Scientist: A loop tyrosine, set near leucines and a second tyrosine, marks this site on transcription elongation factor GreB from an unclassified Anaeromyxobacter.

The target sequence is: MKKGETPIKPTQPGSPLRYITPQGYRKIAAEHERIWTVLRPGIVAEVEAAAALGDRSENAEYIYGKRKLRELDRRLRFLSELMDGLTVLDPKPHPTGKAYFGAWVVVEDDEGEERAYRLVGPDEADASAGYISVDAPLGRALLGKAEGDRARVQRPAGKLVLTVVEVRWTPPHPGSTPR

The starting 66-residue minibinder is: MTEAELAELREAARGVSDTDLLQLHFEWVYERRDDDPDDRERAYELVYGPEARAAFERFRRLVLGE

Predicted complex (target, then binder):
Amino acid sequence: MKKGETPIKPTQPGSPLRYITPQGYRKIAAEHERIWTVLRPGIVAEVEAAAALGDRSENAEYIYGKRKLRELDRRLRFLSELMDGLTVLDPKPHPTGKAYFGAWVVVEDDEGEERAYRLVGPDEADASAGYISVDAPLGRALLGKAEGDRARVQRPAGKLVLTVVEVRWTPPHPGSTPR
Amino acid sequence: MTEAELAELREAARGVSDTDLLQLHFEWVYERRDDDPDDRERAYELVYGPEARAAFERFRRLVLGE
């Protein structure tokens, strides 16, 4: 049994919990690290070099560099605040086979076409990878479902009925990726 | 909830992380409800709605004996 590595951070009463997988959190943290350790120092060096050439108010490279630094600093603050508000969940297989946060759900539509989705947090959703947010209508419909269950989703194109074929806690076979 | 159900929950919660407790809460909420639309909406509200944090904190205190 592994002890949890990330405690639930205190927030104000009534604030919603905002979940993310460990992989999704690592991607956000990696972007923050890259900006802090690579991109920002590079721009700082360029600004310092431009400043050494004299009149800062008339130097296009200095002005552009300072603007770029402000953009990077805004992004760093955004990522830091995002990470502070996230609750990292590392889900384990459920004995009853119900789909929870982090599960892969293989479904079949009424035309017999199979698709695989992963139930994830809103900040890591990626339709091209099959990552659907638990906040989205499809994610809400699949949450708590097990093999053999039906999920009904209202869409602009009409009602969609899906049958759950499998709930897994590892990615399905590579050829099963939703597209 | 019965005393037997509470004892099982407390055993499952023994020595686990808070993130594992969140998963236990999700599982407990959804296992106790039928698949009708009203029960599903209430289950979702307990784990993702505006009261979800308070619901989890009550669950946590109950199963940890605090």
């Amino acid at each position: 049994m592994k002890k949890g590595e990330t405690p639930i951070k205190p927030t104000q009463p009534g604030s919603p919990l905002r979940y993310i997988t460990p992989q999704g959190y690592r991607k956000i943290a990696a972007e923050h690290e890259r900006i802090w350790t690579v991109l920002r120092p590079g721009i700082v060096a360029e600004v310092e070099a431009a400043a050494a050439l004299g009149d800062r108010s008339e130097n296009a490279e200095y002005i552009y560099g300072k603007r770029k630094l402000r953009e990077l600093d805004r992004r760093l603050r955004f990522l830091s605040e995002l990470m502070d508000g996230l609750t990292v969940l590392d889900p384990k297989p459920h004995p009853t086979g119900k789909a929870y946060f982090g599960a892969w759900v293989v479904v079949e539509d009424d035309e017999g076409e199979e698709r695989a989705y992963r139930l994830v947090g809103p900040d890591e959703a990626d339709a091209s990878a099959g990552y659907i947010s638990v906040d989205a209508p499809l994610g809400r419909a699949l949450l708590g479902k097990a093999e053999g269950d039906r999920a009904r989703v209202q869409r602009p194109a009409g009602k969609l009925v899906l049958t759950v074929v499998e709930v897994r806690w590892t990615p399905p076979h590579p050829g099963s990726t939703p597209r | 909830m019965t005393e037997a159900e509470l004892a099982e929950l407390r055993e499952a919660a023994r020595g686990v992380s808070d993130t594992d407790l969140l998963q236990l809460h999700f599982e407990w909420v959804y296992e106790r409800r039928d698949d009708d639309p009203d029960d599903r909406e209430r289950a979702y509200e307990l784990v993702y709605g505006p009261e979800a944090r308070a619901a989890f904190e009550r669950f946590r205190r109950l199963v940890l004996g605090e």

Colleague: All the structures and binding outcomes here are computed, and none is measured. Each mutant is built from the best binder so far, the template, and compared with it.

Scientist: In binder helix 3, R40 hydrogen-bonds to the target backbone at R140, A141 and L143, while Y44 bonds to target V134 and D135. Is it true that R40Q with Y44I would leave binding unaffected?

Colleague: No, predicted binding drops sharply, and no reliable complex emerges. The shorter side chains probably cannot keep those bonds, though neither change can be blamed alone.

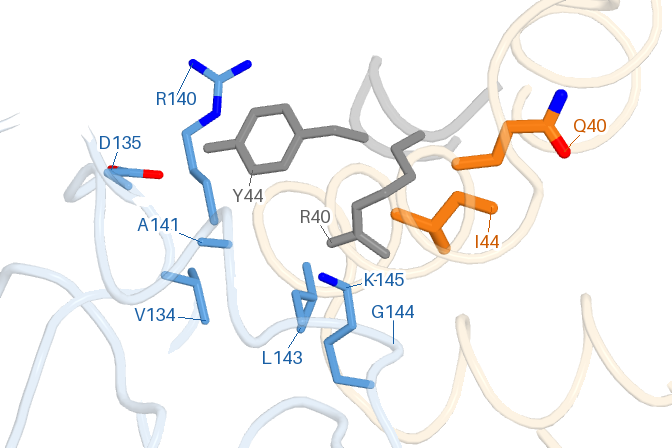
R40Q and Y44I overlaid on the template's pose near target V134, D135, R140 and L143, with old side chains gray, new ones orange and target residues blue. Throughout, dashed lines are the polar contacts of just the one model drawn; the text follows the consensus of the predictions, so the two can differ.

Scientist: In binder helix 2, L22 rests against target I8, Y19 and L89, while T19 and Q23 only graze the target. T19K, L22K and Q23V: good idea or bad idea for binding?

Colleague: Bad idea; modelled binding collapses, leaving the binder's placement uncertain. A lysine in that hydrophobic patch may be part of the cost.

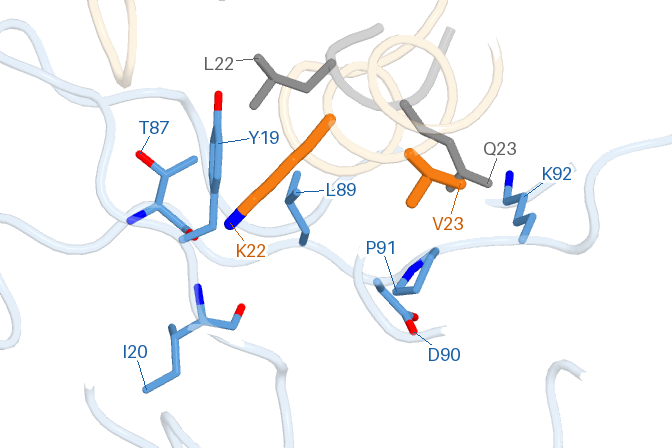
L22K and Q23V overlaid on the template's pose near target Y19, L89 and P91.

Scientist: Binder E27 lies against target H94 and Y100, and binder F56, in helix 4, against target I8. What is the net effect of E27D with F56A?

Colleague: A large predicted loss, with no dependable pose. Both side chains shrink, which may cost packing.

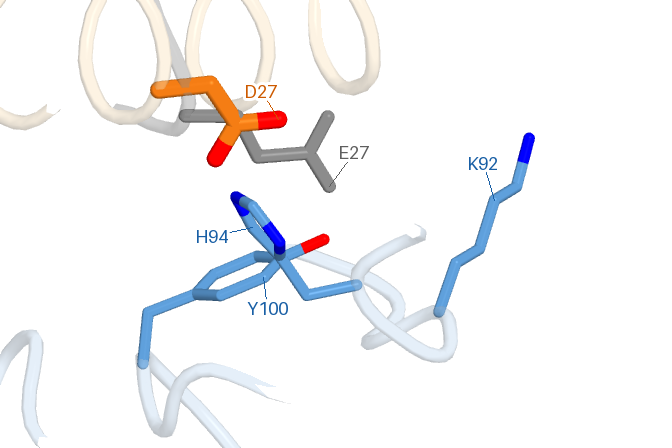
E27D beside target K92, H94 and Y100.

Scientist: Binder loop residue D35 brushes target K145. What consequence does D35S have together with Y44A and F56L, at the positions touching target D135 and I8?

Colleague: Binding is expected to become much weaker, and the contacts are unresolved. Removing two aromatic rings is a plausible cause.

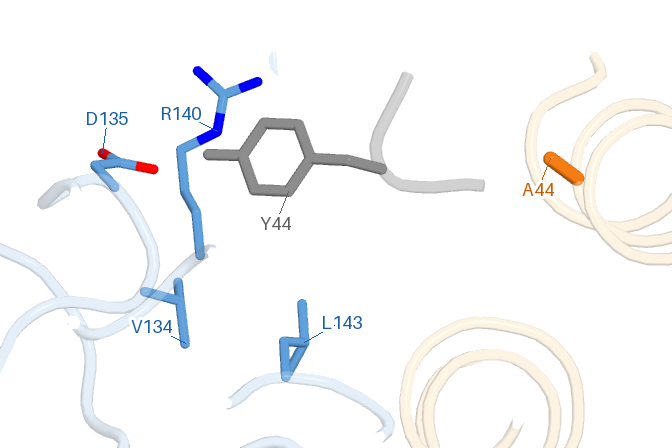
Y44A overlaid on the template's pose near target V134, D135, R140 and L143.

Scientist: Rank F56E alone, replacing the ring against target I8, against the template: which binds more strongly?

Colleague: The template, by a wide predicted margin; the mutant finds no convincing fit. This single change suggests that the position favors a hydrophobic group over a charge.

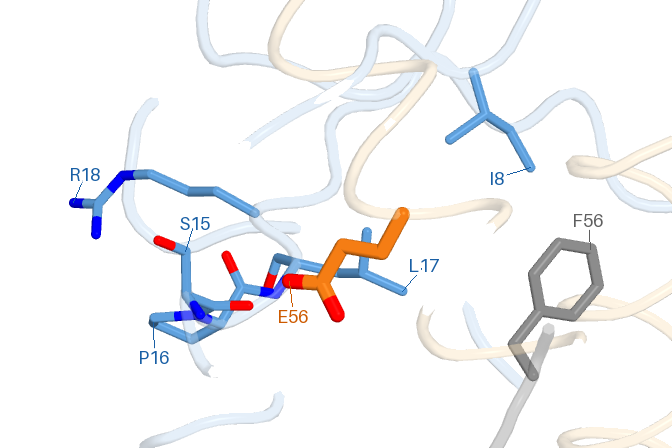
F56E overlaid on the template's pose near target I8, P16 and L17.

Scientist: A52 in binder helix 4 has no lasting target contact. Is it true that A52S would leave binding unaffected?

Colleague: No, predicted binding rises. Serine hydrogen-bonds to the backbone of target L17, probably anchoring that loop with little added bulk. A52S joins the template.

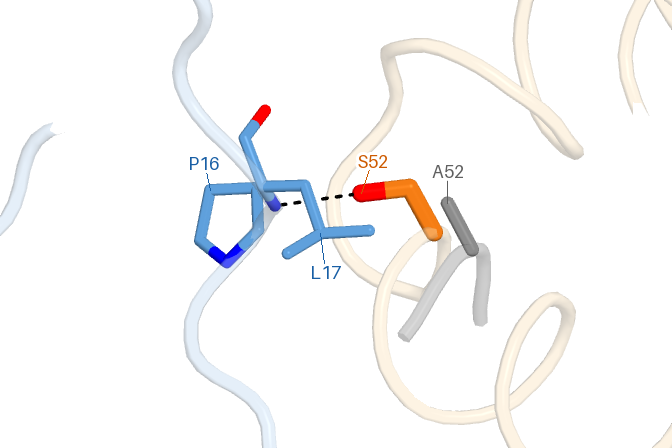
A52S beside target P16 and L17.

Scientist: Binder L22 touches target I8 and Y19, while binder R40 and S52 bond to the target backbone. L22N, R40K and S52M: good idea or bad idea?

Colleague: Bad idea; computed binding falls steeply, without a trustworthy pose. Methionine lacks serine's hydroxyl, lysine has fewer bonding groups than arginine, and asparagine is more polar than leucine. Any of these could matter.

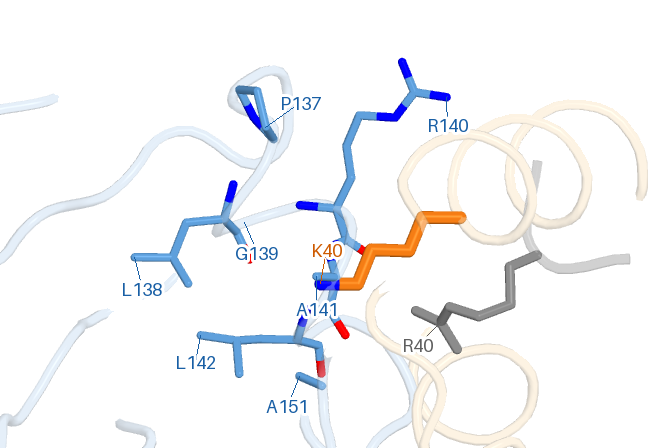
R40K overlaid on the template's pose near target R140, A141 and L142.

Scientist: Binder Q23 now bonds to the backbone of target K92, and F26, also in helix 2, nestles against target Y19, L89 and Y100. What is the net effect of Q23L with F26K?

Colleague: A heavy loss in predicted binding, with no settled arrangement. Leucine cannot keep that side-chain bond, and lysine may bury a charge among hydrophobic neighbors.

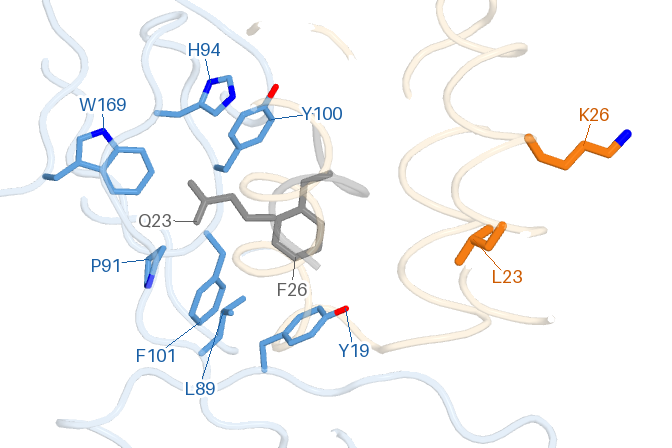
F26K and Q23L overlaid on the template's pose near target Y19, L89, P91 and Y100.

Scientist: Binder T19 leans on target L89. What consequence does T19N have?

Colleague: Modelled binding becomes stronger. Asparagine keeps that contact and bonds to the backbone of target D90, perhaps because its amide reaches farther. Binder Y48 also gains a bond to the backbone of target F101. T19N is carried forward.

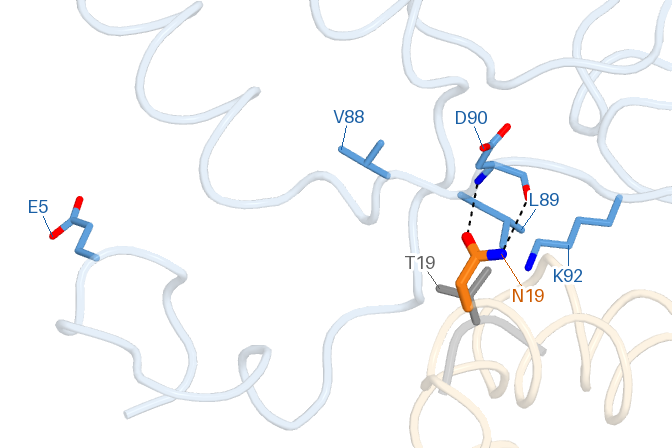
T19N beside target V88, L89 and D90.

Scientist: Binder L22 touches target Y19 and L89, Q23 meets target P91, K92 and H94, and binder R58 in helix 4 has no stable contact. How does the L22H, Q23Y, R58A mutant rank against the template?

Colleague: The mutant is predicted to bind more strongly and becomes the template. Histidine keeps the packing, adds target L17 and hydrogen-bonds to target Y19. Tyrosine lies against target L89, P91 and W169 and bonds to the backbone of target F101. Rings that both pack and bond may suit this surface, but no change is isolated.

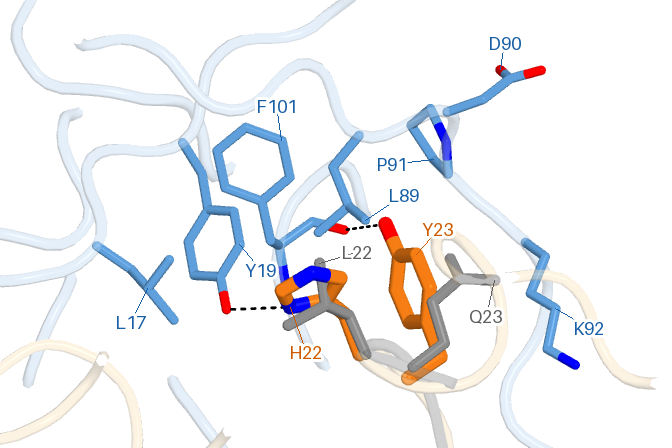
Q23Y and L22H among target L17, Y19, L89, P91 and F101.

Scientist: Binder E27 bonds to target H94, and binder Y44 to target V134 and D135. Is it true that E27W with Y44W would leave binding unaffected?

Colleague: No, computed binding rises, and both changes are kept. Binder W27 spans target K92, H94, P95 and Y100. Binder W44 retains the backbone bond to target V134 and rests on D135 and R140, though the D135 bond is gone. Broader packing may explain the pair's gain.

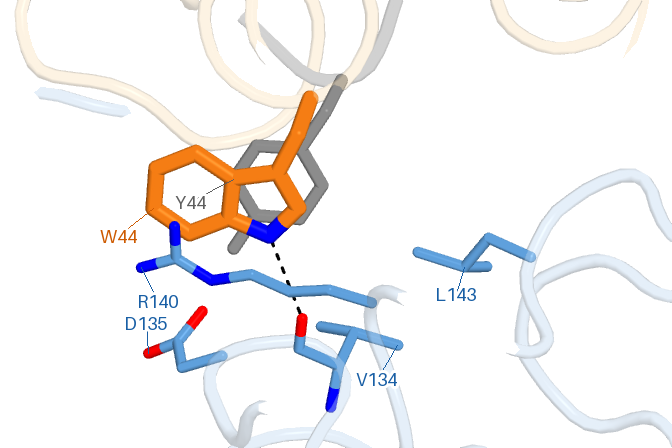
Y44W beside target V134, D135, R140 and L143.

Scientist: Binder N19 touches target L89 and D90. N19Q: good idea or bad idea?

Colleague: Neither, really. Predicted binding holds steady. The longer amide still bonds to the backbone of target D90, which probably suffices. The template keeps N19.

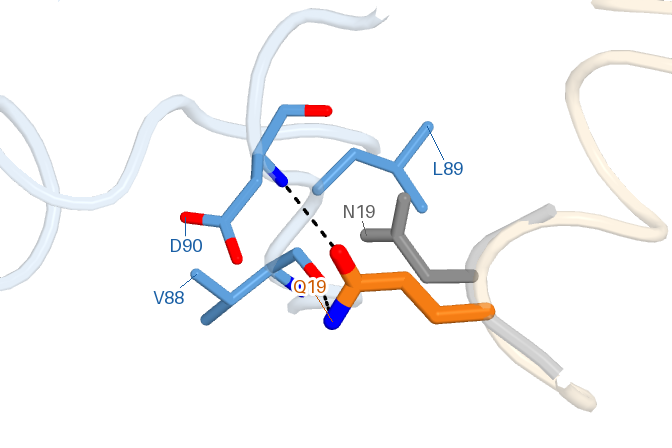
N19Q beside target V88, L89 and D90.

Scientist: Binder D20 forms a salt bridge with target K92, R40 holds its backbone bonds, and R53 in helix 4 contacts target S15 and L17. What is the net effect of D20N, R40K and R53K?

Colleague: A large computed loss, with no credible complex. The missing charge at binder position 20 could contribute. Every mutant replacing R40 so far fares badly too, although each carries other changes.

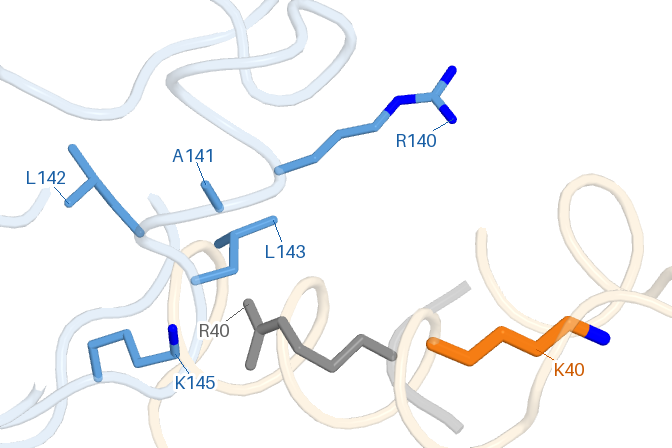
R40K overlaid on the template's pose near target R140, A141, L143 and K145.

Scientist: Binder W27 covers target K92, H94, P95 and Y100. What consequence does W27L have?

Colleague: Predicted binding becomes weaker. Leucine reaches only target H94 and T96, and binder E31 loses its bonds to target H94 and Y100. The broad ring seems to fit this loop better, and W27 stays.

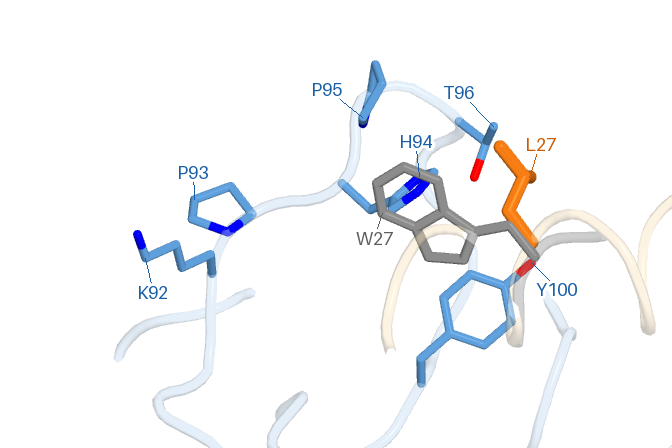
W27L among target K92, H94, P95, T96 and Y100.

Scientist: Binder F26 sits against target Y19, L89 and Y100. Which binds more strongly, F26H or the template?

Colleague: Neither; they are modelled as equivalent. Histidine loses target L89 but keeps both tyrosines, suggesting that a flat ring is enough. F26 remains.

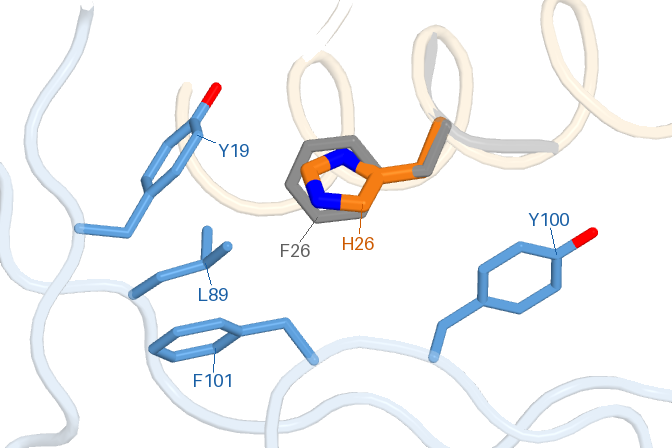
F26H beside target Y19, L89, Y100 and F101.

Scientist: Binder R53 bonds to the backbone of target S15 and touches L17. Is it true that R53E would leave binding unaffected?

Colleague: Yes, essentially unaffected in the prediction. Glutamate touches both residues and bonds to target S15 backbone to backbone, so positive charge seems dispensable here. The template retains R53.

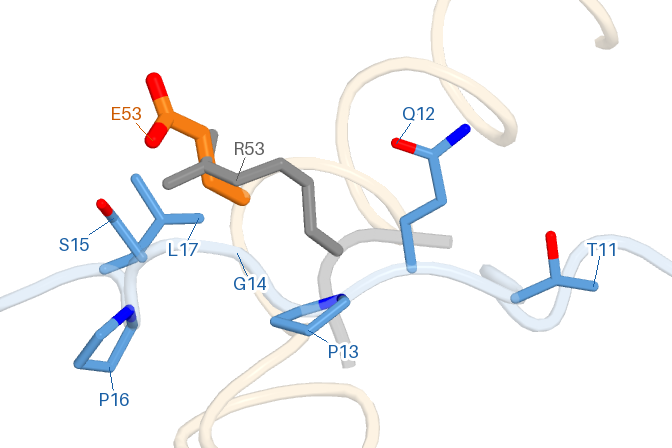
R53E beside target S15, P16 and L17.

Scientist: Y30 in binder helix 2 rests on target Y100 and L143. Y30F: good idea or bad idea?

Colleague: Neither; expected binding is about the same. Both contacts persist, so the hydroxyl probably adds little. Y30 stays.

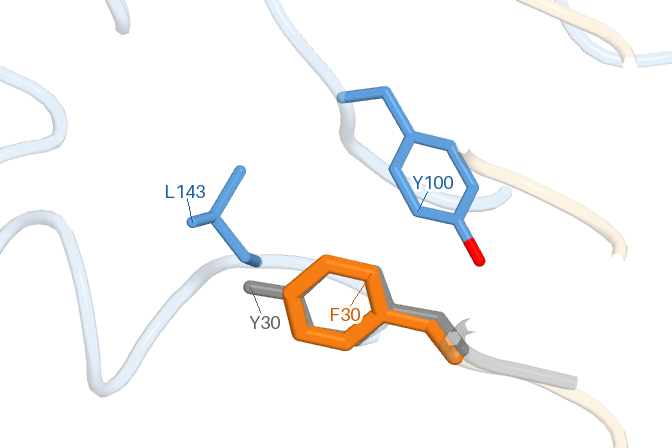
Y30F beside target Y100 and L143.

Scientist: Y48 in binder helix 3 fits against target Y19, V134 and L143. What is the net effect of Y48F?

Colleague: A large predicted loss, with no reliable placement, so Y48 stays. The template's packing contacts don't explain this. An earlier template's bond from Y48 to target F101 hints at a role for the hydroxyl, but that is uncertain.

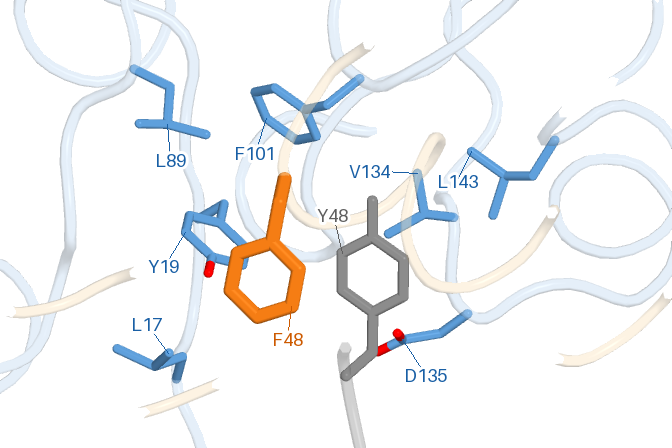
Y48F overlaid on the template's pose near target Y19, F101, V134 and L143.

Scientist: Which design is best overall?

Colleague: The one carrying T19N, L22H, Q23Y, E27W, Y44W, A52S and R58A. It is predicted to bind far better than the start, with a confidently modelled interface.

Its sequence is: MTEAELAELREAARGVSDNDLHYLHFWWVYERRDDDPDDRERAWELVYGPESRAAFEAFRRLVLGE

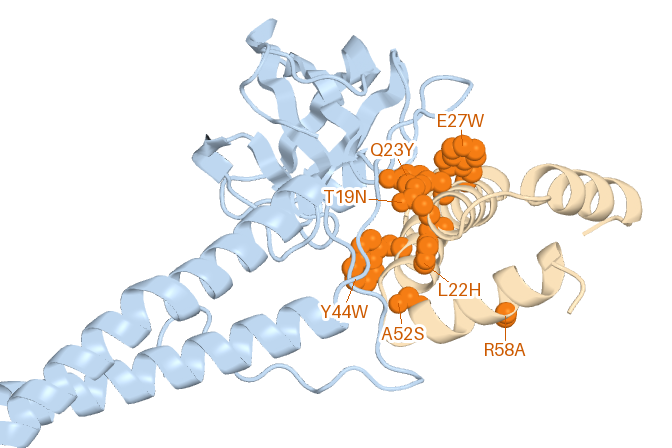
The whole final complex, with the target pale blue, the binder pale orange and side chains that differ from the start as orange spheres.

Scientist: What does this target want from a binder?

Colleague: The predictions favor rings along binder helix 2, facing target Y19, L89, Y100 and the loop around H94: histidine at 22, tyrosine at 23, phenylalanine or histidine at 26, tryptophan at 27, and tyrosine or phenylalanine at 30. In helix 3 they favor Y48 with its hydroxyl and, judging only from combined changes, arginine at 40 and a large aromatic at 44.

They also favor bonds to the target's backbone from an amide at binder position 19 and serine at 52, while 53 tolerates either charge. They argue against phenylalanine at 48, glutamate in place of F56 and leucine at 27 and, less certainly, against lysine at 22 or 26 or giving up the salt bridge from binder D20.